Designing a minibinder for an exonuclease from the TACK group

Target exonuclease: MCEGMKNLIMTIHNISSQQRLIELAKVFYGLGYTNLVISKATGTAAQIGIPEVQKISIKTGGRLIITADLEDAIELIKPSTIILLTQKAYGKTAYKPEDIAEKLSRGITVMMVIGGLEPGLTSRDLSLGEPTYIKGIEGDLGSVGLATIALYELKKHLEDHRTC

Starting minibinder: SIIDELIYGLKVKGESYFIVNEYREPDLSKENREKVIKALEELAKTDKKKAAFYNALIALVKAIGKLQ

Predicted complex (target, then binder):
């Protein structure tokens, strides 16, 4: 798999649904990404979802980190770039997977943050990096749909680099 | 031991993360899991801000074992 994929750290933040968490993890690891963080998990996401995500990570050879809050993930990883995937209404900058792929292929760590449906990303969370929307998506795709498109498009651009 | 280092990091250093792939059999034997869970339960009672984090780790440690 592409070496650059290891430099993408996806952080699933503020998540309470086991179903949503497991679906996100299946997309992430299933596409070949390896470094997943789950921050501020509660409810069934914590009690049932995290154990299931651990099983998926073992099967795929991925990594899994649990943090108390988003800031704790940032302090631990110290990413050079933080993008927060959100709807167009809350986005500040358009998603540019070609630019992210170039950073990843150079060994630069990029954190991609996605919120759970409830409680999700707050305005404070969004201030920690760059709120980022995907051009052409006008409605609410939900976190799984949004992450799937973002991660697949990024993978396509990563495949154009020599480290792939 | 790696288990003593984990508990030290959580209790003394106040670490707010857990790197899951570093903890598996034989390091997470039944005895060691009970030791870690006891420490996490104590932390959840005394540190309400991070109680959800400690409770998530308790659930995970209980699930770890045969999967290794």
């Amino acid at each position: 798999m592409c070496e650059g994929m290891k430099n993408l750290i996806m952080t699933i933040h503020n998540i309470s649904s086991q179903q949503r968490l497991i679906e996100l993890a299946k997309v992430f690891y299933g596409l070949g990404y390896t470094n997943l963080v789950i921050s501020k998990a509660t409810g069934t996401a914590a009690q049932i979802g995290i154990p299931e995500v651990q099983k998926i990570s073992i099967k795929t050879g991925g990594r899994l980190i649990i943090t108390a809050d988003l800031e704790d993930a940032i302090e631990l990883i110290k990413p050079s770039t933080i993008i927060l995937l959100t709807q167009k209404a809350y986005g500040k900058t358009a998603y540019k997977p070609e630019d992210i792929a170039e950073k990843l292929s150079r060994g630069i760590t990029v954190m991609m943050v996605i919120g759970g449906l409830e409680p999700g990303l707050t305005s404070r969370d969004l201030s920690l990096g760059e709120p980022t929307y995907i051009k052409g998506i006008e409605g609410d795709l939900g976190s799984v749909g949004l992450a799937t498109i973002a991660l697949y498009e990024l993978k396509k651009h990563l495949e154009d680099h020599r480290t792939c | 031991s790696i288990i003593d280092e984990l508990i030290y990091g959580l209790k003394v250093k106040g670490e707010s993360y857990f790197i899951v792939n570093e903890y598996r059999e034989p390091d997470l034997s039944k005895e060691n899991r009970e030791k870690v869970i006891k420490a996490l339960e104590e932390l959840a009672k005394t540190d309400k801000k991070k109680a959800a984090f400690y409770n998530a780790l308790i659930a995970l440690v209980k699930a770890i074992g045969k999967l290794q």

Every structure and outcome here reflects how a prediction model sees the interface, and none is a laboratory measurement.

Step 1. Q: What happens when the binder takes Y17L, N21K and L67F together?
A: The design is far less likely to bind, by the model, and the starting sequence remains the baseline. Originally, Y17 rests against target L76, L67 meets target K55, and N21 touches target R63 while hydrogen-bonding to the backbone of G62 and L64. The variant cannot be placed reliably, so no single change can be blamed, though lysine beside R63 could bring charge repulsion.

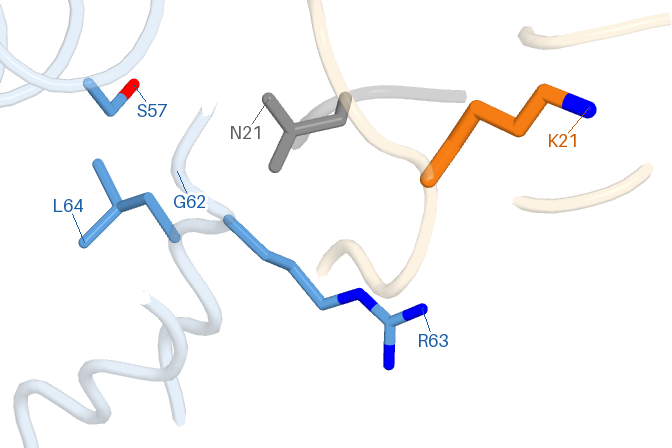
N21K beside target S57, G62, R63 and L64, with the old side chain gray, the new one orange and target residues blue. Dashes in these pictures mark polar contacts in a single prediction; the text follows the consensus of the predictions, so the two can differ.

Step 2. Q: How does L60A, in the binder's third helix, affect the interface?
A: The modelled interaction gets stronger, and this becomes the baseline. Leucine lies against target I50 and Q54, whereas alanine makes a backbone hydrogen bond to Q54. Binder N55 gains a backbone hydrogen bond to target Q47, and binder L67 reaches target Q54 and I58. Binder K50 and I64 lose their contacts with target A68 and Q54, respectively. Removing bulk probably lets the helix settle more comfortably.

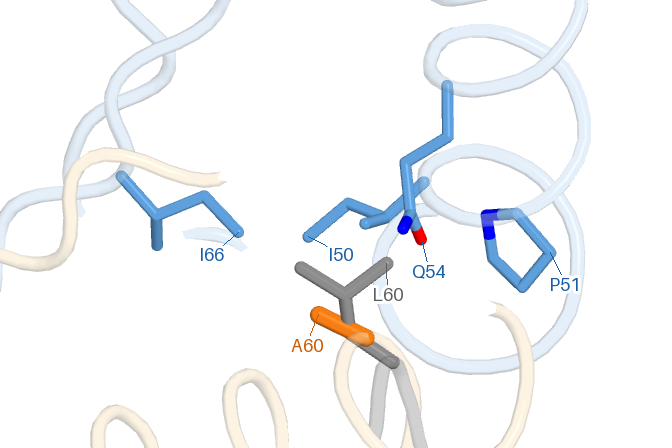
L60A with target I50, P51, Q54 and I66.

Step 3. Q: What does A52N do in the same helix?
A: The prediction is essentially unchanged, and the baseline stays. Alanine only grazes target A41 and T42. The longer, polar asparagine rests on T42, but that contact seems to add little.

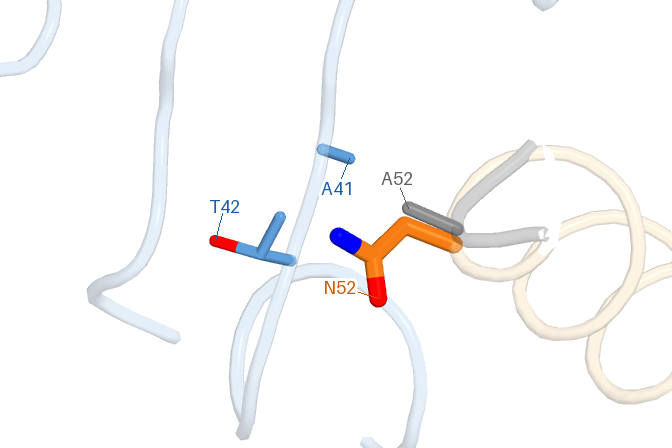
A52N near target A41 and T42.

Step 4. Q: What follows from the charge reversal E15K in a binder loop?
A: It is computed to be favorable and is carried forward. Neither side chain touches the target consistently, so contacts do not explain the gain. Longer-range electrostatics or an effect on the loop itself is possible.

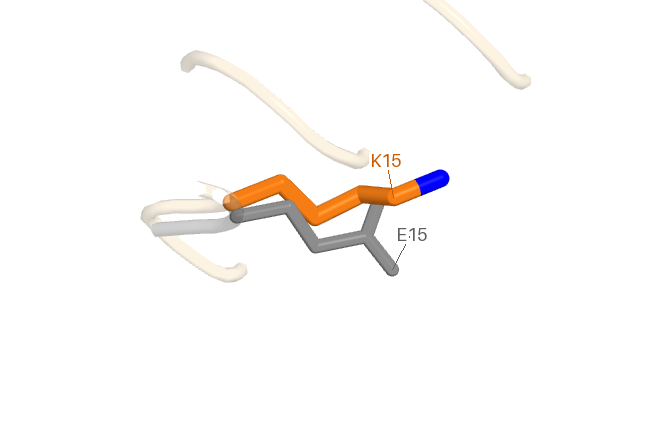
E15K, with no target residue close enough to draw.

Step 5. Q: How does the binder fare with N21D?
A: It is about as likely to bind, by the model, and the baseline is retained. Aspartate forms a salt bridge with target R63 and keeps the hydrogen bond to the L64 backbone, but loses the one to G62. Gain and loss may cancel.

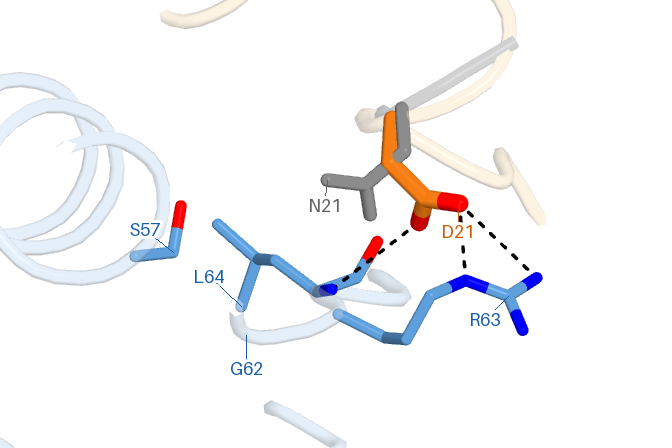
N21D with target S57, G62, R63 and L64.

Step 6. Q: What if S1D, N21D and A52N are combined?
A: The modelled interaction holds level, so none is adopted. Binder position 1 has no lasting target contact either way. D21 again trades the hydrogen bond to target G62 for a salt bridge with R63, and N52 again meets target T42.

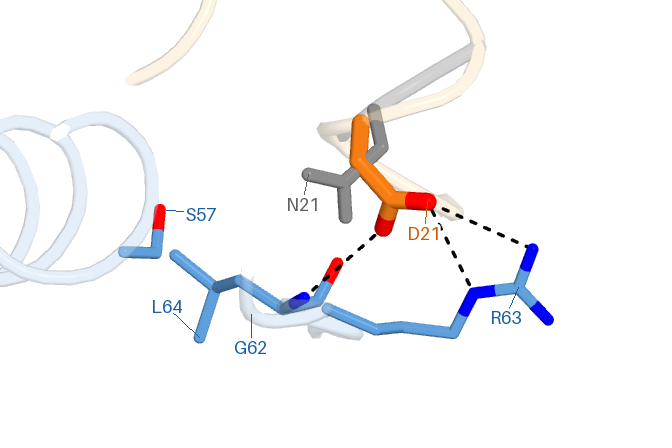
N21D among target S57, G62, R63 and L64.

Step 7. Q: What does A52N do alone, now that the baseline carries K15?
A: It is computed to be neutral and is left out. As before, a glancing approach to target A41 and T42 becomes a firmer contact with T42, without evident benefit.

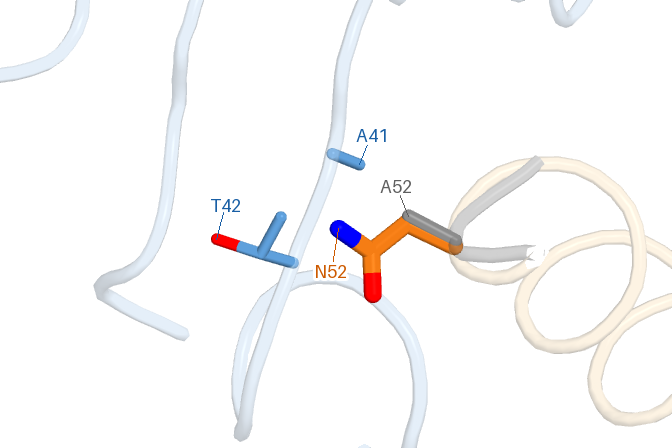
A52N beside target A41 and T42.

Step 8. Q: What is the effect of A63G in the third helix?
A: The predicted interaction barely moves, and the baseline keeps alanine. Its methyl group sits against target P51, while glycine only brushes P51 and Q54. That small hydrophobic contact appears dispensable.

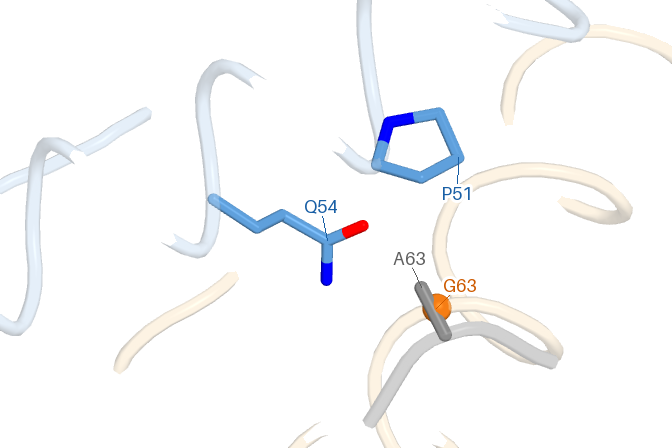
A63G near target P51 and Q54.

Step 9. Q: How does A56V play out on that helix?
A: The modelled interaction gets weaker, so the baseline stands. Alanine lightly touches target A41, A46 and I50, and valine presses against A41, I50 and I66. However, binder N55 loses its hydrogen bond to target Q47, and binder A59 loses contact with Q47 too. The branched side chain may wedge this part of the helix away.

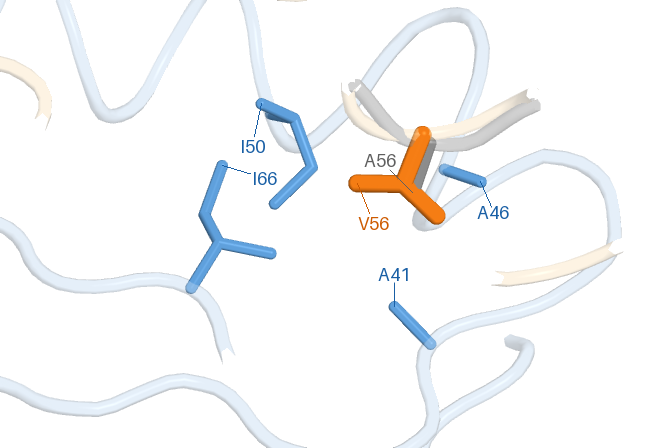
A56V with target A41, A46, I50 and I66.

Step 10. Q: What comes of F53L, also in the third helix?
A: It is computed to be highly unfavorable and is dropped. Phenylalanine spans target I66, T67 and A68, and with leucine no dependable binding arrangement emerges. The broad aromatic ring probably covers this patch in a way that leucine cannot.

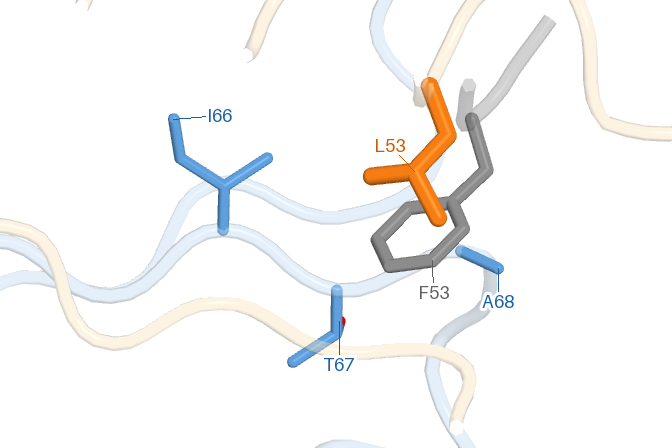
F53L with target I66, T67 and A68.

Step 11. Q: And L57F, one helical turn along?
A: The design is less likely to bind, by the model, and the baseline keeps leucine. L57 lies against target I66, but phenylalanine makes no consistent target contact. Binder F18 leans on I66 instead, which suggests that the larger ring rearranges the local packing.

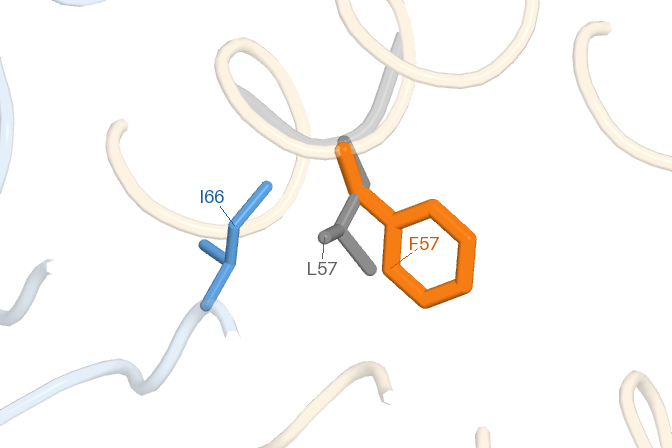
L57F near target I66.

Step 12. Q: What do A39V, K49E and A52N do together?
A: The modelled interaction stays much the same, as does the baseline. Binder positions 39, in the second helix, and 49, in a loop, have no stable target contact before or after. N52 makes its usual contact with target T42.

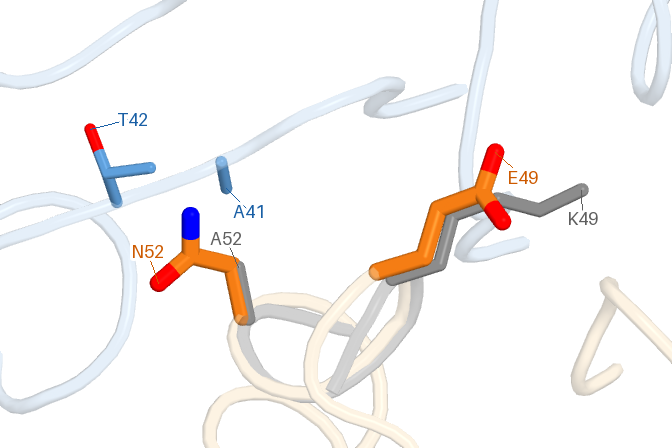
A52N and K49E, with target A41 and T42.

Step 13. Q: How does the model respond to V20I, N55K and A63L?
A: The modelled interaction gets much weaker, and all three are discarded. I20 preserves valine's contacts with target Q54, L64 and I66, and K55 on the binder preserves the backbone hydrogen bond to target Q47. L63 extends beyond target P51 to Q54 and K55. Binder A59 gains target P51, but binder L67 loses target Q54 and K55. Crowding by L63 is plausible, though that change is not tested alone.

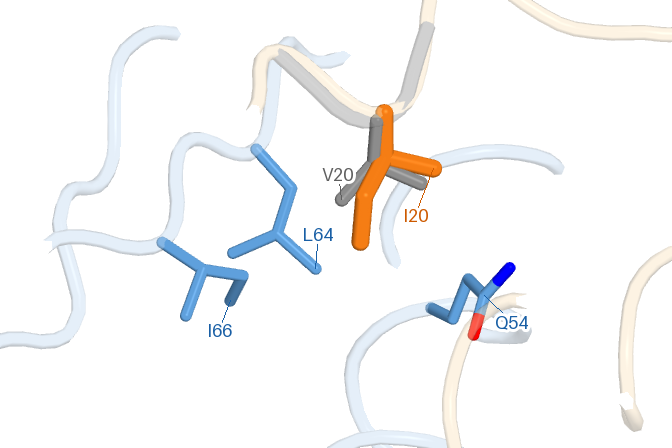
V20I with target Q54, L64 and I66.

Step 14. Q: What does A56L do?
A: It makes the design far less likely to bind, by the model, and alanine stays. The light contacts with target A41, A46 and I50 give way to a complex that cannot be modelled with confidence. Taken with A56V, this suggests a tight space that tolerates added bulk poorly.

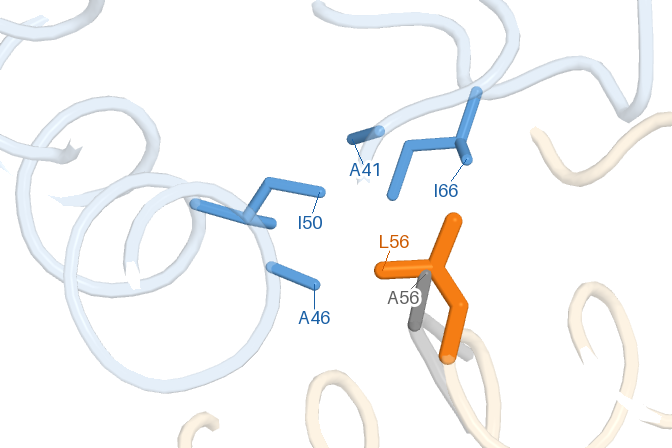
A56L with target A41, A46, I50 and I66.

Step 15. Q: What happens with L28M, S29T and A52N?
A: The combination is computed to be favorable and becomes the baseline. Binder loop positions 28 and 29 have no persistent target contact in either form, while N52 rests on target T42. Since A52N alone is neutral, the loop changes may act indirectly or together with it, but the contacts do not show how.

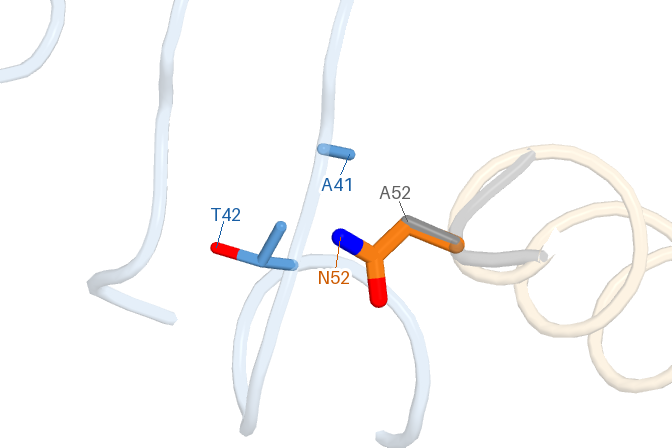
A52N next to target A41 and T42.

Step 16. Q: What is the result of F18L in the binder's first strand?
A: Predicted binding is about the same, and the baseline keeps phenylalanine. Both residues make a backbone-to-backbone hydrogen bond with target I66, an interaction that needs no aromatic ring.

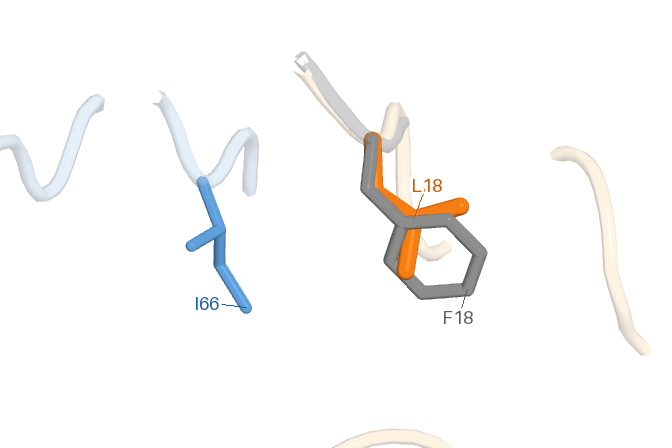
F18L beside target I66.

The best design comes from step 15 and carries E15K, L28M, S29T, A52N and L60A. Its interface is confidently modelled, and it is far more likely to bind than the starting design, by the model.

Final minibinder: SIIDELIYGLKVKGKSYFIVNEYREPDMTKENREKVIKALEELAKTDKKKANFYNALIAAVKAIGKLQ

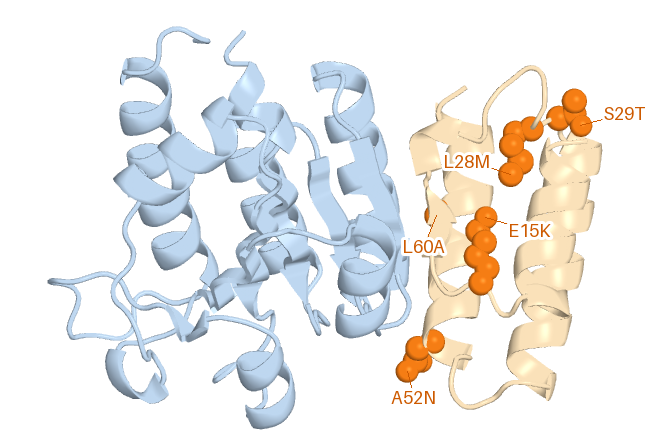
The final complex, with the target pale blue, the binder pale orange and side chains that differ from the start as orange spheres.

The predictions favor a binder that pairs with the target's strand and lays a helix alongside. Binder S16, F18 and V20 make backbone hydrogen bonds to target A68, I66 and L64, while binder Y17 and I19 cover target L76 and I65. Position 18 accepts phenylalanine or leucine, and position 21 accepts asparagine or aspartate beside target R63.

On the binder's helix, the model prefers aromatic F53 and aliphatic L57 against target I66, and alanine at 56 and 60 near target I50. Position 63 works as alanine or glycine by target P51. Binder N55 and A59 meet target Q47, and L67 contacts target Q54, K55 and I58. K15 and the M28, T29 and N52 combination help in the model for unclear reasons.

The predictions argue against losing the ring at 53, adding one at 57, or adding bulk at 56, 60 and possibly 63, even where a larger side chain touches more of the target.